Engineer: The target is a helix-turn-helix transcriptional regulator from Mediterraneibacter faecis, possibly one domain of it. Its sequence: MHPITCNEPFFNTLKKKHITQYQLINQYHVSAGQLSRMRSNTHISTHTIDMLCNILDCQIDEILCFYKSN

Engineer: The binder is an antibody Fv, with heavy chain H: and light chain L:, both numbered sequentially. The starting sequences: VH: QVQLVQSGAEVKKPGSSVKVSCKASGGSFRNNAYSWVRQAPGQGLEWMGGIVTLVNYANYAQKFQGRVTITADESTSTAYMELSSLRSEDTAVYYCARSVYTLKGKYFDVWGKGTTVTVSS VL: QSVLTQPPSVSAAPGQKVTISCSGSSSNIGDLGVSWYQQLPGTAPKLLIYDNNKRPSGIPDRFSGSKSGTSATLGITGLQTGDEADYYCGTEDSSDDDYFVFGGGTKLTVL

A model of the two together, with the target as the first chain:
């Protein structure tokens, strides 16, 4: 069994807080590469999670979710 | 028109630390991001890390993780880079630069003149 | 060795044109924008090209950038002796935590 994470909460949190991806890049300096990885639901580092939680003033469950695969 | 003014040259012994300053003028310091890039004699450019001033969040190249600390002081519009446990290989010119982020990636549009750090026994 | 590969040197006569290549991978040049920097002897780097092919204000149009696949190219036409410098490409790399990498640099000699 291999755990799976998903980045869908992150995009929902952006909608809730009225923050655009342009603002993340231009105002908060989240890189284009980090956002591309978030959109493609690939691996993200704990460093990126920490940064996003700081920027969005939120908790980790507002950035990603975890599914246990069978 | 952002200008970046760096602190003066330093001579250090192995095992010590150095802290280089980078004062920004001509823009909103808080809304900018800054990076540190070094260049050893006769060598290429090497990105060390950067800071997002608005949220006071720094990130570092893996090679420097654990030895470098990048900070910002909004009250003086100054970014700092501190490199600890210096070795002779750390002899280099240290540049600060403003980081610009776009949908395609980041680049450095304004550079300081550099700070020469010499590590000798 | 650098993640981004540039020729160590190139040369051409005044008035001619030259290209400088920068070879990377799908995790950097393939996905993300390339920037180019000029470093005149004894000076700080200066931005020439960003986002693959855009020039900041003050950079003449004889400097150009392009990208194909995982390779980027800086073009310089109408070479002048003042163009003798080291040239670096740079980009983000998304294969690891977000960071930036430079190419090894290319020394341009104007003969």
């Amino acid at each position: 069994m291999h755990p799976i994470t998903c980045n869908e909460p992150f995009f929902n949190t952006l909608k809730k807080k009225h923050i655009t991806q342009y603002q993340l890049i231009n105002q908060y300096h989240v890189s284009a590469g980090q956002l591309s990885r978030m959109r493609s639901n690939t691996h993200i580092s704990t460093h990126t999670i920490d940064m996003l939680c700081n920027i969005l003033d939120c908790q980790i469950d507002e950035i990603l979710c975890f599914y246990k695969s069978n | 028109q952002v200008q970046l003014v760096q602190s003066g040259a330093e001579v250090k012994k192995p095992g010590s630390s150095v802290k280089v300053s980078c004062k920004a003028s001509g823009g909103s310091f808080r809304n900018n991001a800054y990076s540190w890039v070094r260049q050893a004699p006769g060598q290429g450019l090497e990105w060390m890390g950067g800071i997002v001033t608005l949220v006071n969040y720094a990130n570092y190249a893996q090679k420097f993780q654990g030895r470098v600390t990048i900070t910002a002081d909004e009250s003086t519009s100054t970014a700092y880079m501190e490199l600890s446990s210096l070795r002779s290989e750390d002899t280099a010119v240290y540049y600060c630069a403003r980081s610009v982020y776009t949908l395609k990636g980041k680049y450095f549009d304004v550079w300081g003149k550099g700070t020469t750090v010499t590590v000798s026994s | 060795q650098s993640v981004l590969t540039q020729p160590p040197s190139v040369s051409a006569a005044p008035g001619q044109k030259v290209t400088i290549s920068c070879s990377g991978s799908s995790s950097n040049i393939g996905d993300l924008g390339v920037s180019w920097y000029q470093q005149l002897p004894g000076t700080a780097p200066k931005l020439l090209i960003y986002d693959n092919n855009k020039r900041p204000s003050g950079i003449p149009d004889r400097f150009s950038g392009s990208k194909s696949g995982t390779s980027a190219t800086l073009g310089i036409t109408g070479l002048q002796t003042g163009d003798e410098a080291d040239y670096y490409c740079g980009t983000e790399d998304s294969s690891d935590d977000d960071y930036f990498v430079f190419g090894g640099g290319t020394k341009l000699t104007v003969l």

Engineer: How does this starting design sit?

Analyst: In the model, both chains contact helices and connecting loops between target Tyr22 and Ile55. H:Val52 and H:Tyr101 pack on target His29, H:Val55 on target Ile55, and H:Tyr57 sits by target His47, Asp50 and Met51. H:Leu103 packs on target Tyr22 and Ile25. On the light chain, L:Leu32 packs on target Ala32 and Gly33, L:Glu92 hydrogen-bonds target Ser31, and L:Asp97 hydrogen-bonds target Ser45 and Thr48. Everything here, poses and binding effects alike, is calculated; nothing has been measured.

Engineer: First round: L:Ser94 to Arg, in CDR-L3. Is it predicted to improve on the working design?

Analyst: Yes, a predicted improvement, so it is carried forward. Ser94 packs on target Gly33, and its backbone hydrogen-bonds target Arg37. Arg94 keeps both contacts, also packs on Arg37 and hydrogen-bonds target Ser36. The likely benefit is reach: a long polar side chain gets to a serine that the short one misses.

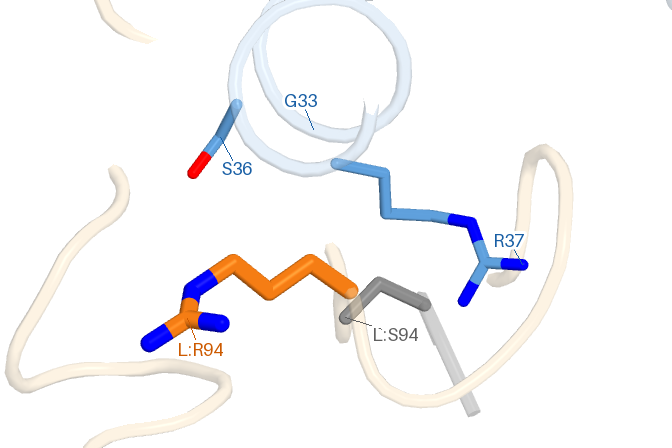
L:Ser94 to Arg beside target Gly33, Ser36 and Arg37, with the old side chain gray, the new one orange and the target blue. Throughout, dashed lines are the polar contacts of just the one model drawn; only those that persist from model to model count as bonds in the text.

Engineer: Next, L:Asp31 to Thr in CDR-L1 with L:Asp97 to Trp in CDR-L3. Is predicted binding lost?

Analyst: Yes, predicted binding declines, and the working design stays. Asp31 hydrogen-bonds target Ser36; Asp97 forms a salt bridge with target Arg37 and hydrogen-bonds Ser45 and Thr48. The model can't place either replacement with confidence. Both mutations remove a negative charge near a basic residue, which probably hurts, though the pair can't be separated.

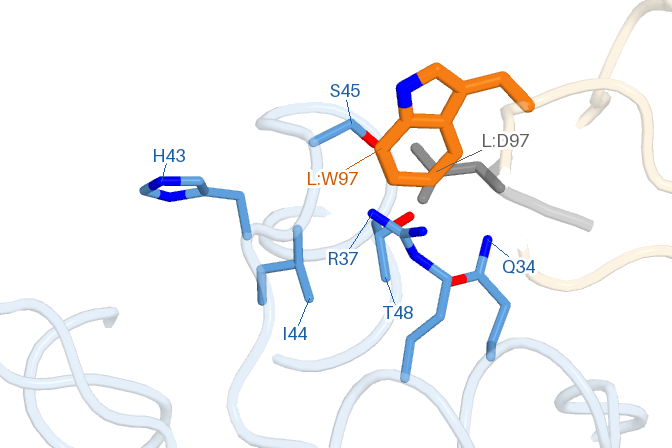
L:Asp97 to Trp, shown with target Gln34, Arg37, His43, Ile44, Ser45 and Thr48.

Engineer: True or false: H:Val55 to Ile in CDR-H2 plus H:Leu103 to Asp in CDR-H3 would boost predicted affinity.

Analyst: False; predicted affinity stays about level, and the pair is not adopted. Val55 makes only slight contact with target Tyr28 and Ile55, while Ile55 packs on both. Asp103 gives up Leu103's packing on target Tyr22 and Ile25 for a marginal contact with Ile25 and Ala32. Greasy contact gained in one place may offset that lost in the other.

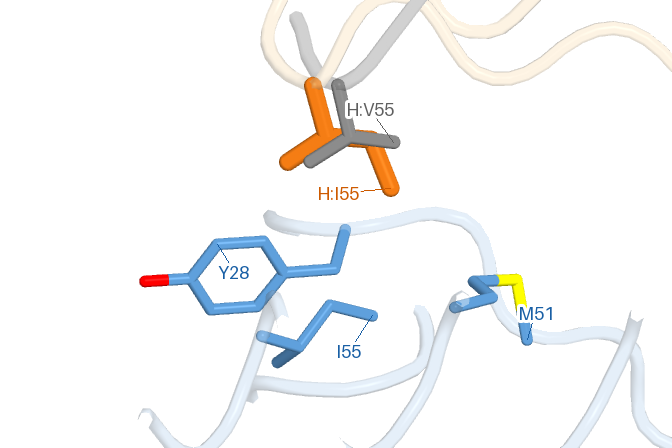
H:Val55 to Ile, shown with target Tyr28, Met51 and Ile55.

Engineer: Now the same two mutations, H:Val55 to Ile and H:Leu103 to Asp, joined by H:Ser99 to Thr in CDR-H3 and L:Asp96 to Glu in CDR-L3. Is this predicted to bind more tightly than the working design?

Analyst: Yes, tighter binding is predicted, and all four are carried forward. Ile55 and Asp103 make the same contacts as in the previous round. Residue 99 has no steady target contact before or after, and residue 96 only grazes target Arg37 either way. The added pair accompanies the gain, but the contacts don't explain it.

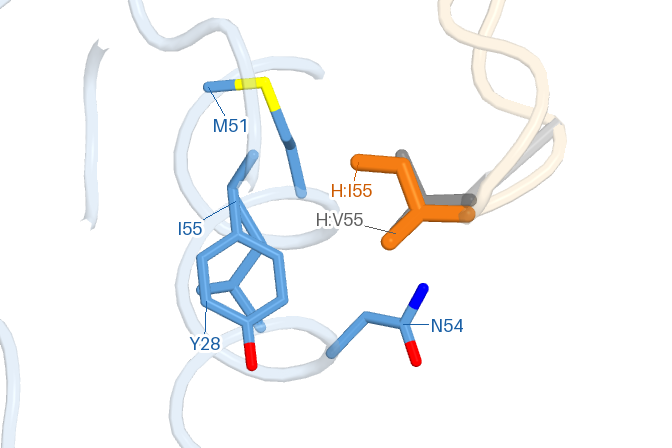
H:Val55 to Ile in the four-mutation variant, with target Tyr28, Met51, Asn54 and Ile55.

Engineer: Next, H:Ile55 back to Val, with H:Tyr101 to His in CDR-H3. A predicted improvement?

Analyst: No, roughly equal by prediction, so the working design stands. Val55 keeps target Tyr28 but loses its packing on target Ile55. Tyr101 packs on target His29 and Ser31; His101 keeps those, adds Ile25, and hydrogen-bonds His29 at both side chain and backbone. H:Tyr57 also gains hydrogen bonds to target Asp50 and Asn54. The smaller residue at 55 may cancel the polar gains.

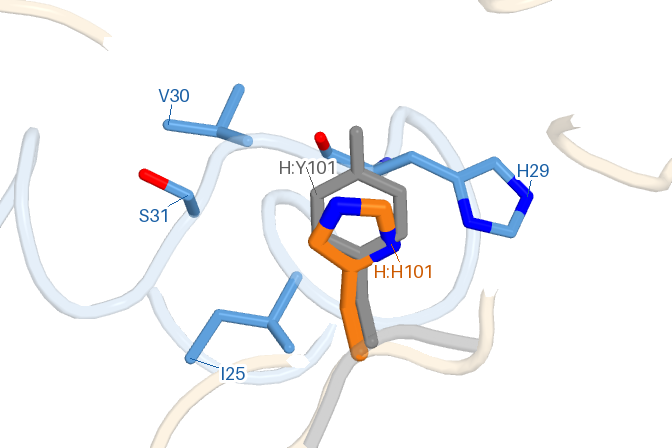
H:Tyr101 to His, shown with target Ile25, His29, Val30 and Ser31.

Engineer: Four together: H:Ala33 to Pro in CDR-H1, L:Leu32 to Ile in CDR-L1, and L:Arg94 to Gly and L:Asp97 to Ala in CDR-L3. Is predicted binding lost?

Analyst: Yes, it declines, and none is kept. Pro33 still packs on target His29. Ile32 loses most of Leu32's contact with target Ala32 and Gly33. Gly94 retains only the backbone hydrogen bond to target Arg37. Ala97 drops the salt bridge to Arg37 and the hydrogen bonds to Gln34, Ser45 and Thr48. L:Glu96 now packs on Arg37, apparently too little to compensate. Lost charge and polarity in CDR-L3 is a plausible cause, but the four aren't separated.

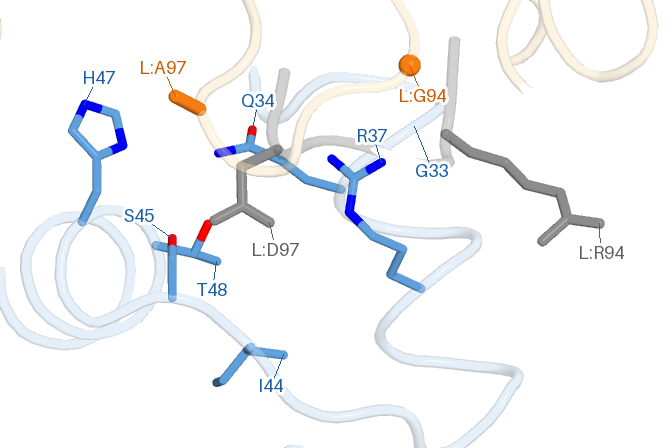
L:Arg94 to Gly and L:Asp97 to Ala, with target Gly33, Gln34, Arg37, Ile44, Ser45, His47 and Thr48.

Engineer: True or false: H:Tyr57 to Asp in CDR-H2 with L:Asp97 to Tyr would raise predicted affinity.

Analyst: False; predicted affinity drops sharply, and the working design stays. Tyr57 packs on target His47 and Met51 and hydrogen-bonds His47. Asp97 has the salt bridge and hydrogen bonds just described. Neither new side chain is placed reliably. Asp lacks the ring that covers Met51, and Tyr lacks the charge that pairs with Arg37, so both sites may suffer.

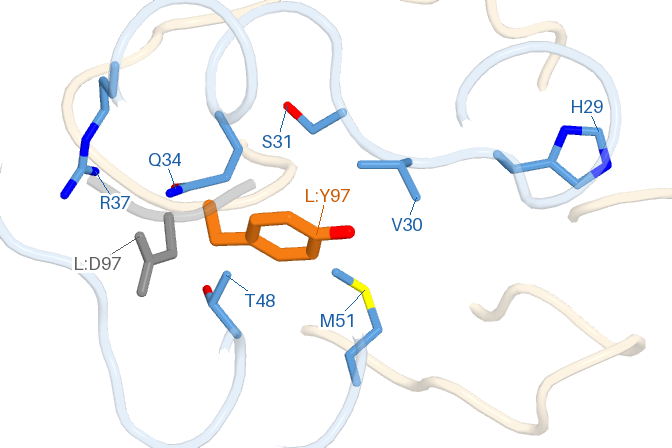
L:Asp97 to Tyr, shown with target His29, Val30, Ser31, Gln34, Arg37, Thr48 and Met51.

Engineer: H:Tyr101 to His again, this time with L:Arg94 to Ser. Tighter than the working design?

Analyst: No, predicted binding is essentially unchanged, and neither is adopted. His101 again hydrogen-bonds target His29 while packing on His29 and Ser31. Ser94 keeps its backbone hydrogen bond to target Arg37 but loses Arg94's packing on Gly33 and Arg37. A polar gain on one chain may be paying for a shorter side chain on the other.

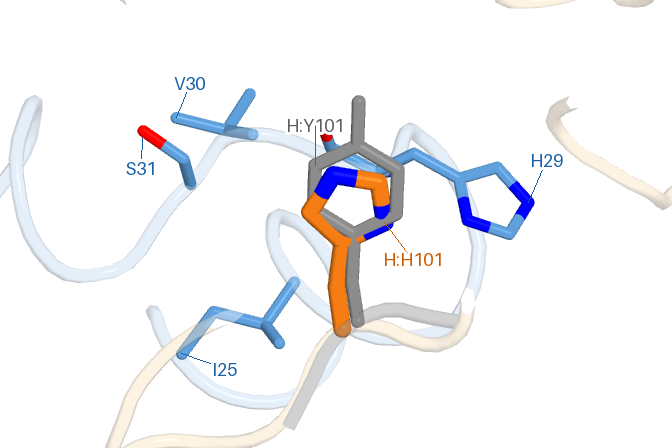
H:Tyr101 to His in the variant with L:Arg94 to Ser, with target Ile25, His29, Val30 and Ser31.

Engineer: H:Asn31 to Ser in CDR-H1 and H:Val52 to Gln in CDR-H2. Predicted to improve matters?

Analyst: No, about equal by prediction, so the working design is unchanged. Asn31 makes a backbone hydrogen bond to target His29; Ser31 only brushes it. Gln52 keeps Val52's packing on His29 and adds a hydrogen bond to its backbone. One polar contact seems to replace another.

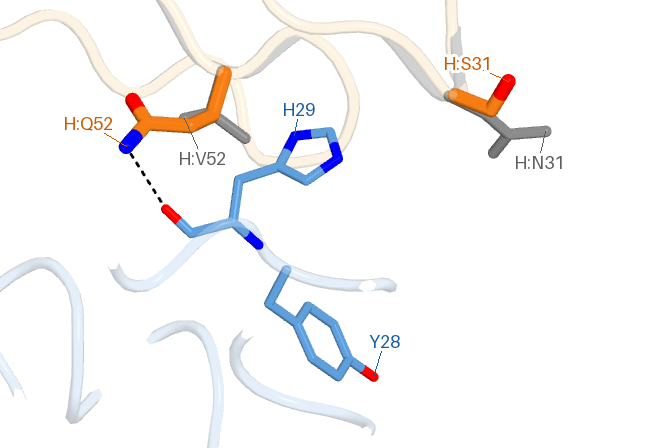
H:Asn31 to Ser and H:Val52 to Gln, shown with target Tyr28 and His29.

Engineer: H:Tyr101 to His once more, now with L:Asp31 to Glu in CDR-L1. Is predicted binding lost?

Analyst: No, it is gained, and both mutations are carried forward. His101 makes its hydrogen bonds to target His29 and still packs on Ser31. Asp31 has no steady contact in this working design, whereas Glu31 hydrogen-bonds target Ser36. L:Arg94 loses Gly33 but gains hydrogen bonds to Ser36, Ser40 and Thr42. His101 came out level in two other combinations, so the longer acid probably matters here, though it was never tried alone.

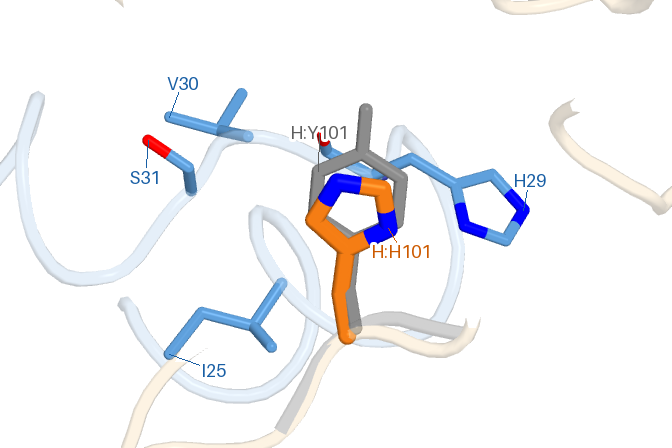
H:Tyr101 to His in the variant with L:Asp31 to Glu, with target Ile25, His29, Val30 and Ser31.

Engineer: True or false: H:Thr53 to Pro in CDR-H2 with H:Lys106 to Tyr in CDR-H3 would boost predicted affinity.

Analyst: True, predicted affinity goes up, and both join the working design. Residue 53 has no steady target contact before or after. Lys106 has none either, but Tyr106 packs on target Ser31. Elsewhere, H:Tyr57 and L:Asp97 gain hydrogen bonds to target Gln34, while Asp97 loses its salt bridge to Arg37. The added aromatic surface may help; Pro53's share is unknown.

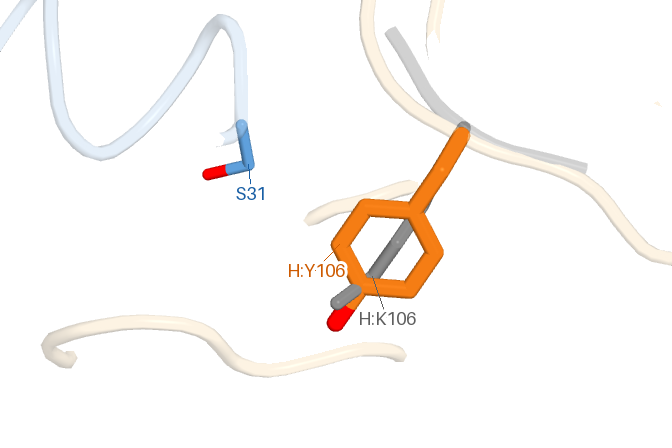
H:Lys106 to Tyr, shown with target Ser31.

Engineer: Four leucine or isoleucine swaps: H:Val52 to Leu, H:Tyr57 to Ile, H:His101 to Leu and H:Asp103 to Leu. Tighter than the working design?

Analyst: No; predicted binding is far weaker, and all four are dropped. Val52 packs on target His29, Tyr57 hydrogen-bonds Gln34 and packs on His47 and Met51, His101 hydrogen-bonds His29, and Asp103 barely meets Ile25 and Ala32. None of the replacements is placed with confidence. Losing polar groups at 57 and 101 is a likely cost, but the blame can't be divided.

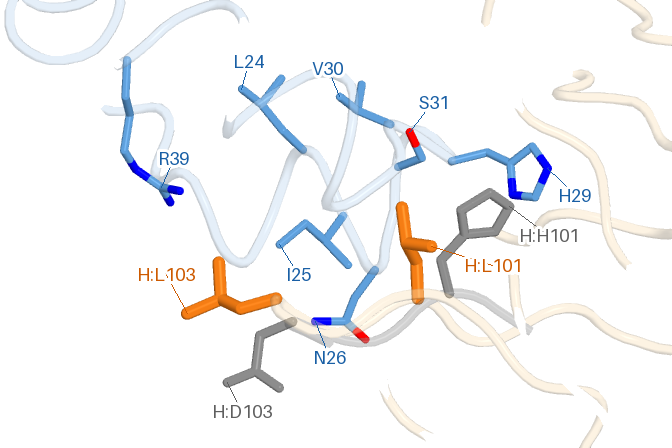
H:His101 to Leu and H:Asp103 to Leu, with target Leu24, Ile25, Asn26, His29, Val30, Ser31 and Arg39.

Engineer: H:Ile55 to Thr, H:His101 to Asp, L:Ser95 to Thr and L:Glu96 to Trp. A predicted improvement?

Analyst: No, a large step backward by prediction, and the working design stays. Ile55 packs on target Tyr28, Met51 and Ile55; His101 both packs on and hydrogen-bonds His29; Ser95 makes a backbone hydrogen bond to Arg37; Glu96 barely meets Arg37. The new contacts can't be read reliably. Thr55 offers less greasy surface and Asp101 no ring, either of which could contribute.

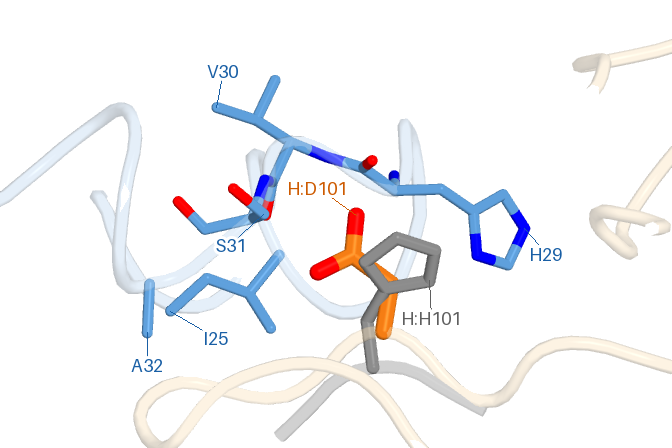
H:His101 to Asp, laid onto the earlier design's pose, with target Ile25, His29, Val30, Ser31 and Ala32.

Engineer: H:Asn32 to Leu, H:Ile55 to Asp, H:Asn59 to Leu and L:Ser95 to Arg. Is predicted binding lost?

Analyst: Yes, it falls steeply, and nothing is kept. Asn32 only grazes target His29, Asn59 packs on His47, and Ser95 has its backbone hydrogen bond to Arg37. Ile55 sits in the greasy patch of Tyr28, Met51 and Ile55, where a charged Asp is probably unwelcome. No replacement has a dependable position, and the four aren't separated.

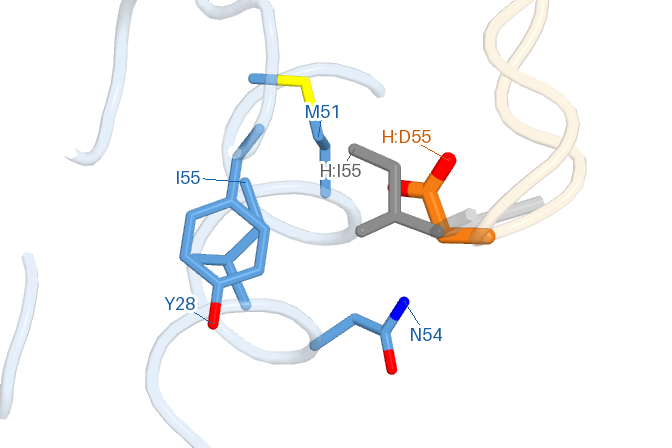
H:Ile55 to Asp, laid onto the earlier design's pose, with target Tyr28, Met51, Asn54 and Ile55.

Engineer: True or false: H:Tyr57 to Leu with H:Ala58 to Pro, both in CDR-H2, would raise predicted affinity.

Analyst: False; predicted affinity goes down, and the working design stands. Leu57 still packs on target His47 and Met51 but loses Tyr57's hydrogen bond to Gln34. Pro58 keeps Ala58's backbone hydrogen bond to His47, while H:Ile55 loses its own to Asn54. Leucine can't replace tyrosine's polar group, a probable part of the decline.

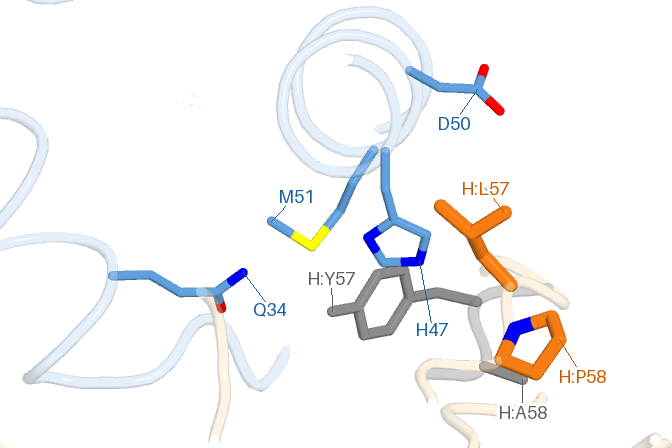
H:Tyr57 to Leu and H:Ala58 to Pro, shown with target Gln34, His47, Asp50 and Met51.

Engineer: H:Asn59 to Ser in CDR-H2 and H:His101 to Phe in CDR-H3. Tighter than the working design?

Analyst: No; predicted binding is much weaker, and neither is adopted. Asn59 packs on target His47, and His101 packs on His29 and Ser31 while hydrogen-bonding the His29 backbone. Neither new side chain is placed with confidence. Phe keeps a ring but cannot hydrogen-bond, which may matter; Ser59's part is unresolved.

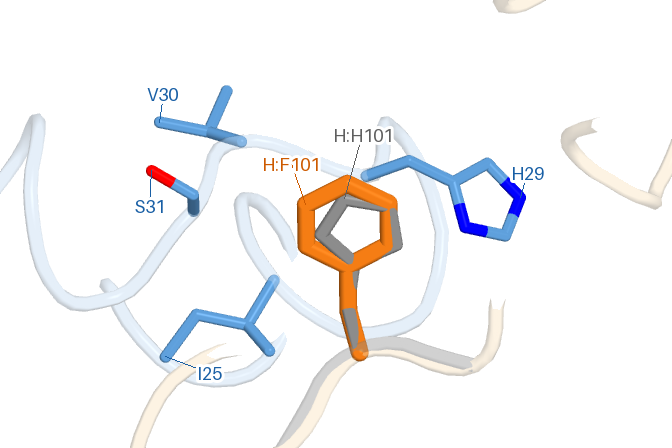
H:His101 to Phe, laid onto the earlier design's pose, with target Ile25, His29, Val30 and Ser31.

Engineer: Which design is the overall best?

Analyst: The one that took in H:Thr53 to Pro and H:Lys106 to Tyr. It is predicted to bind far better than the start, with a confidently modelled interface. Its sequences: VH: QVQLVQSGAEVKKPGSSVKVSCKASGGSFRNNAYSWVRQAPGQGLEWMGGIVPLINYANYAQKFQGRVTITADESTSTAYMELSSLRSEDTAVYYCARTVHTDKGYYFDVWGKGTTVTVSS VL: QSVLTQPPSVSAAPGQKVTISCSGSSSNIGELGVSWYQQLPGTAPKLLIYDNNKRPSGIPDRFSGSKSGTSATLGITGLQTGDEADYYCGTEDRSEDDYFVFGGGTKLTVL

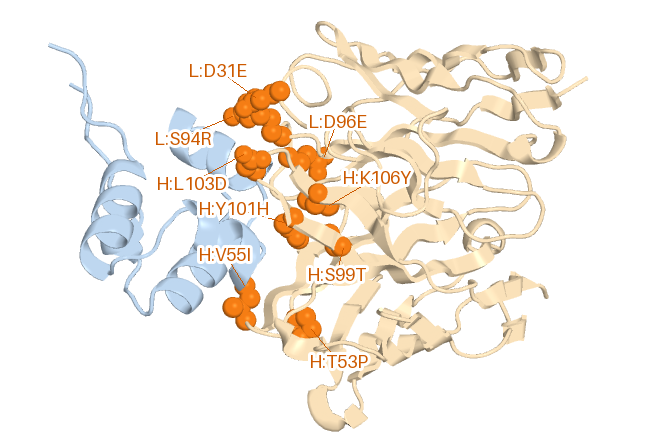
The whole final complex, with the target pale blue, the binder pale orange and the side chains that differ from the start as orange spheres.

Engineer: What does this target want from a binder?

Analyst: On the heavy chain, the predictions favor a greasy residue at 55 against target Tyr28, Met51 and Ile55: Ile is kept and Val is tolerated, while Thr and Asp appear only in failed mixtures. They favor Tyr at 57, since Asp, Ile and Leu all come with losses. Position 101, facing His29, suits a ring with polar character: Tyr serves and His is kept, while Leu, Asp and Phe occur in sharp declines. Tyr at 106 looks useful against Ser31.

On the light chain, they favor Asp at 97, near Gln34, Arg37, Ser45 and Thr48; Trp, Ala and Tyr all accompany losses. Glu at 31 and Arg at 94 suit the polar stretch around Ser36, though Ser at 94 can be tolerated. What to avoid is stripping polar groups from these sites or putting charge into the greasy patch at 55. Most of these mutations came in combinations, so single-residue blame stays tentative.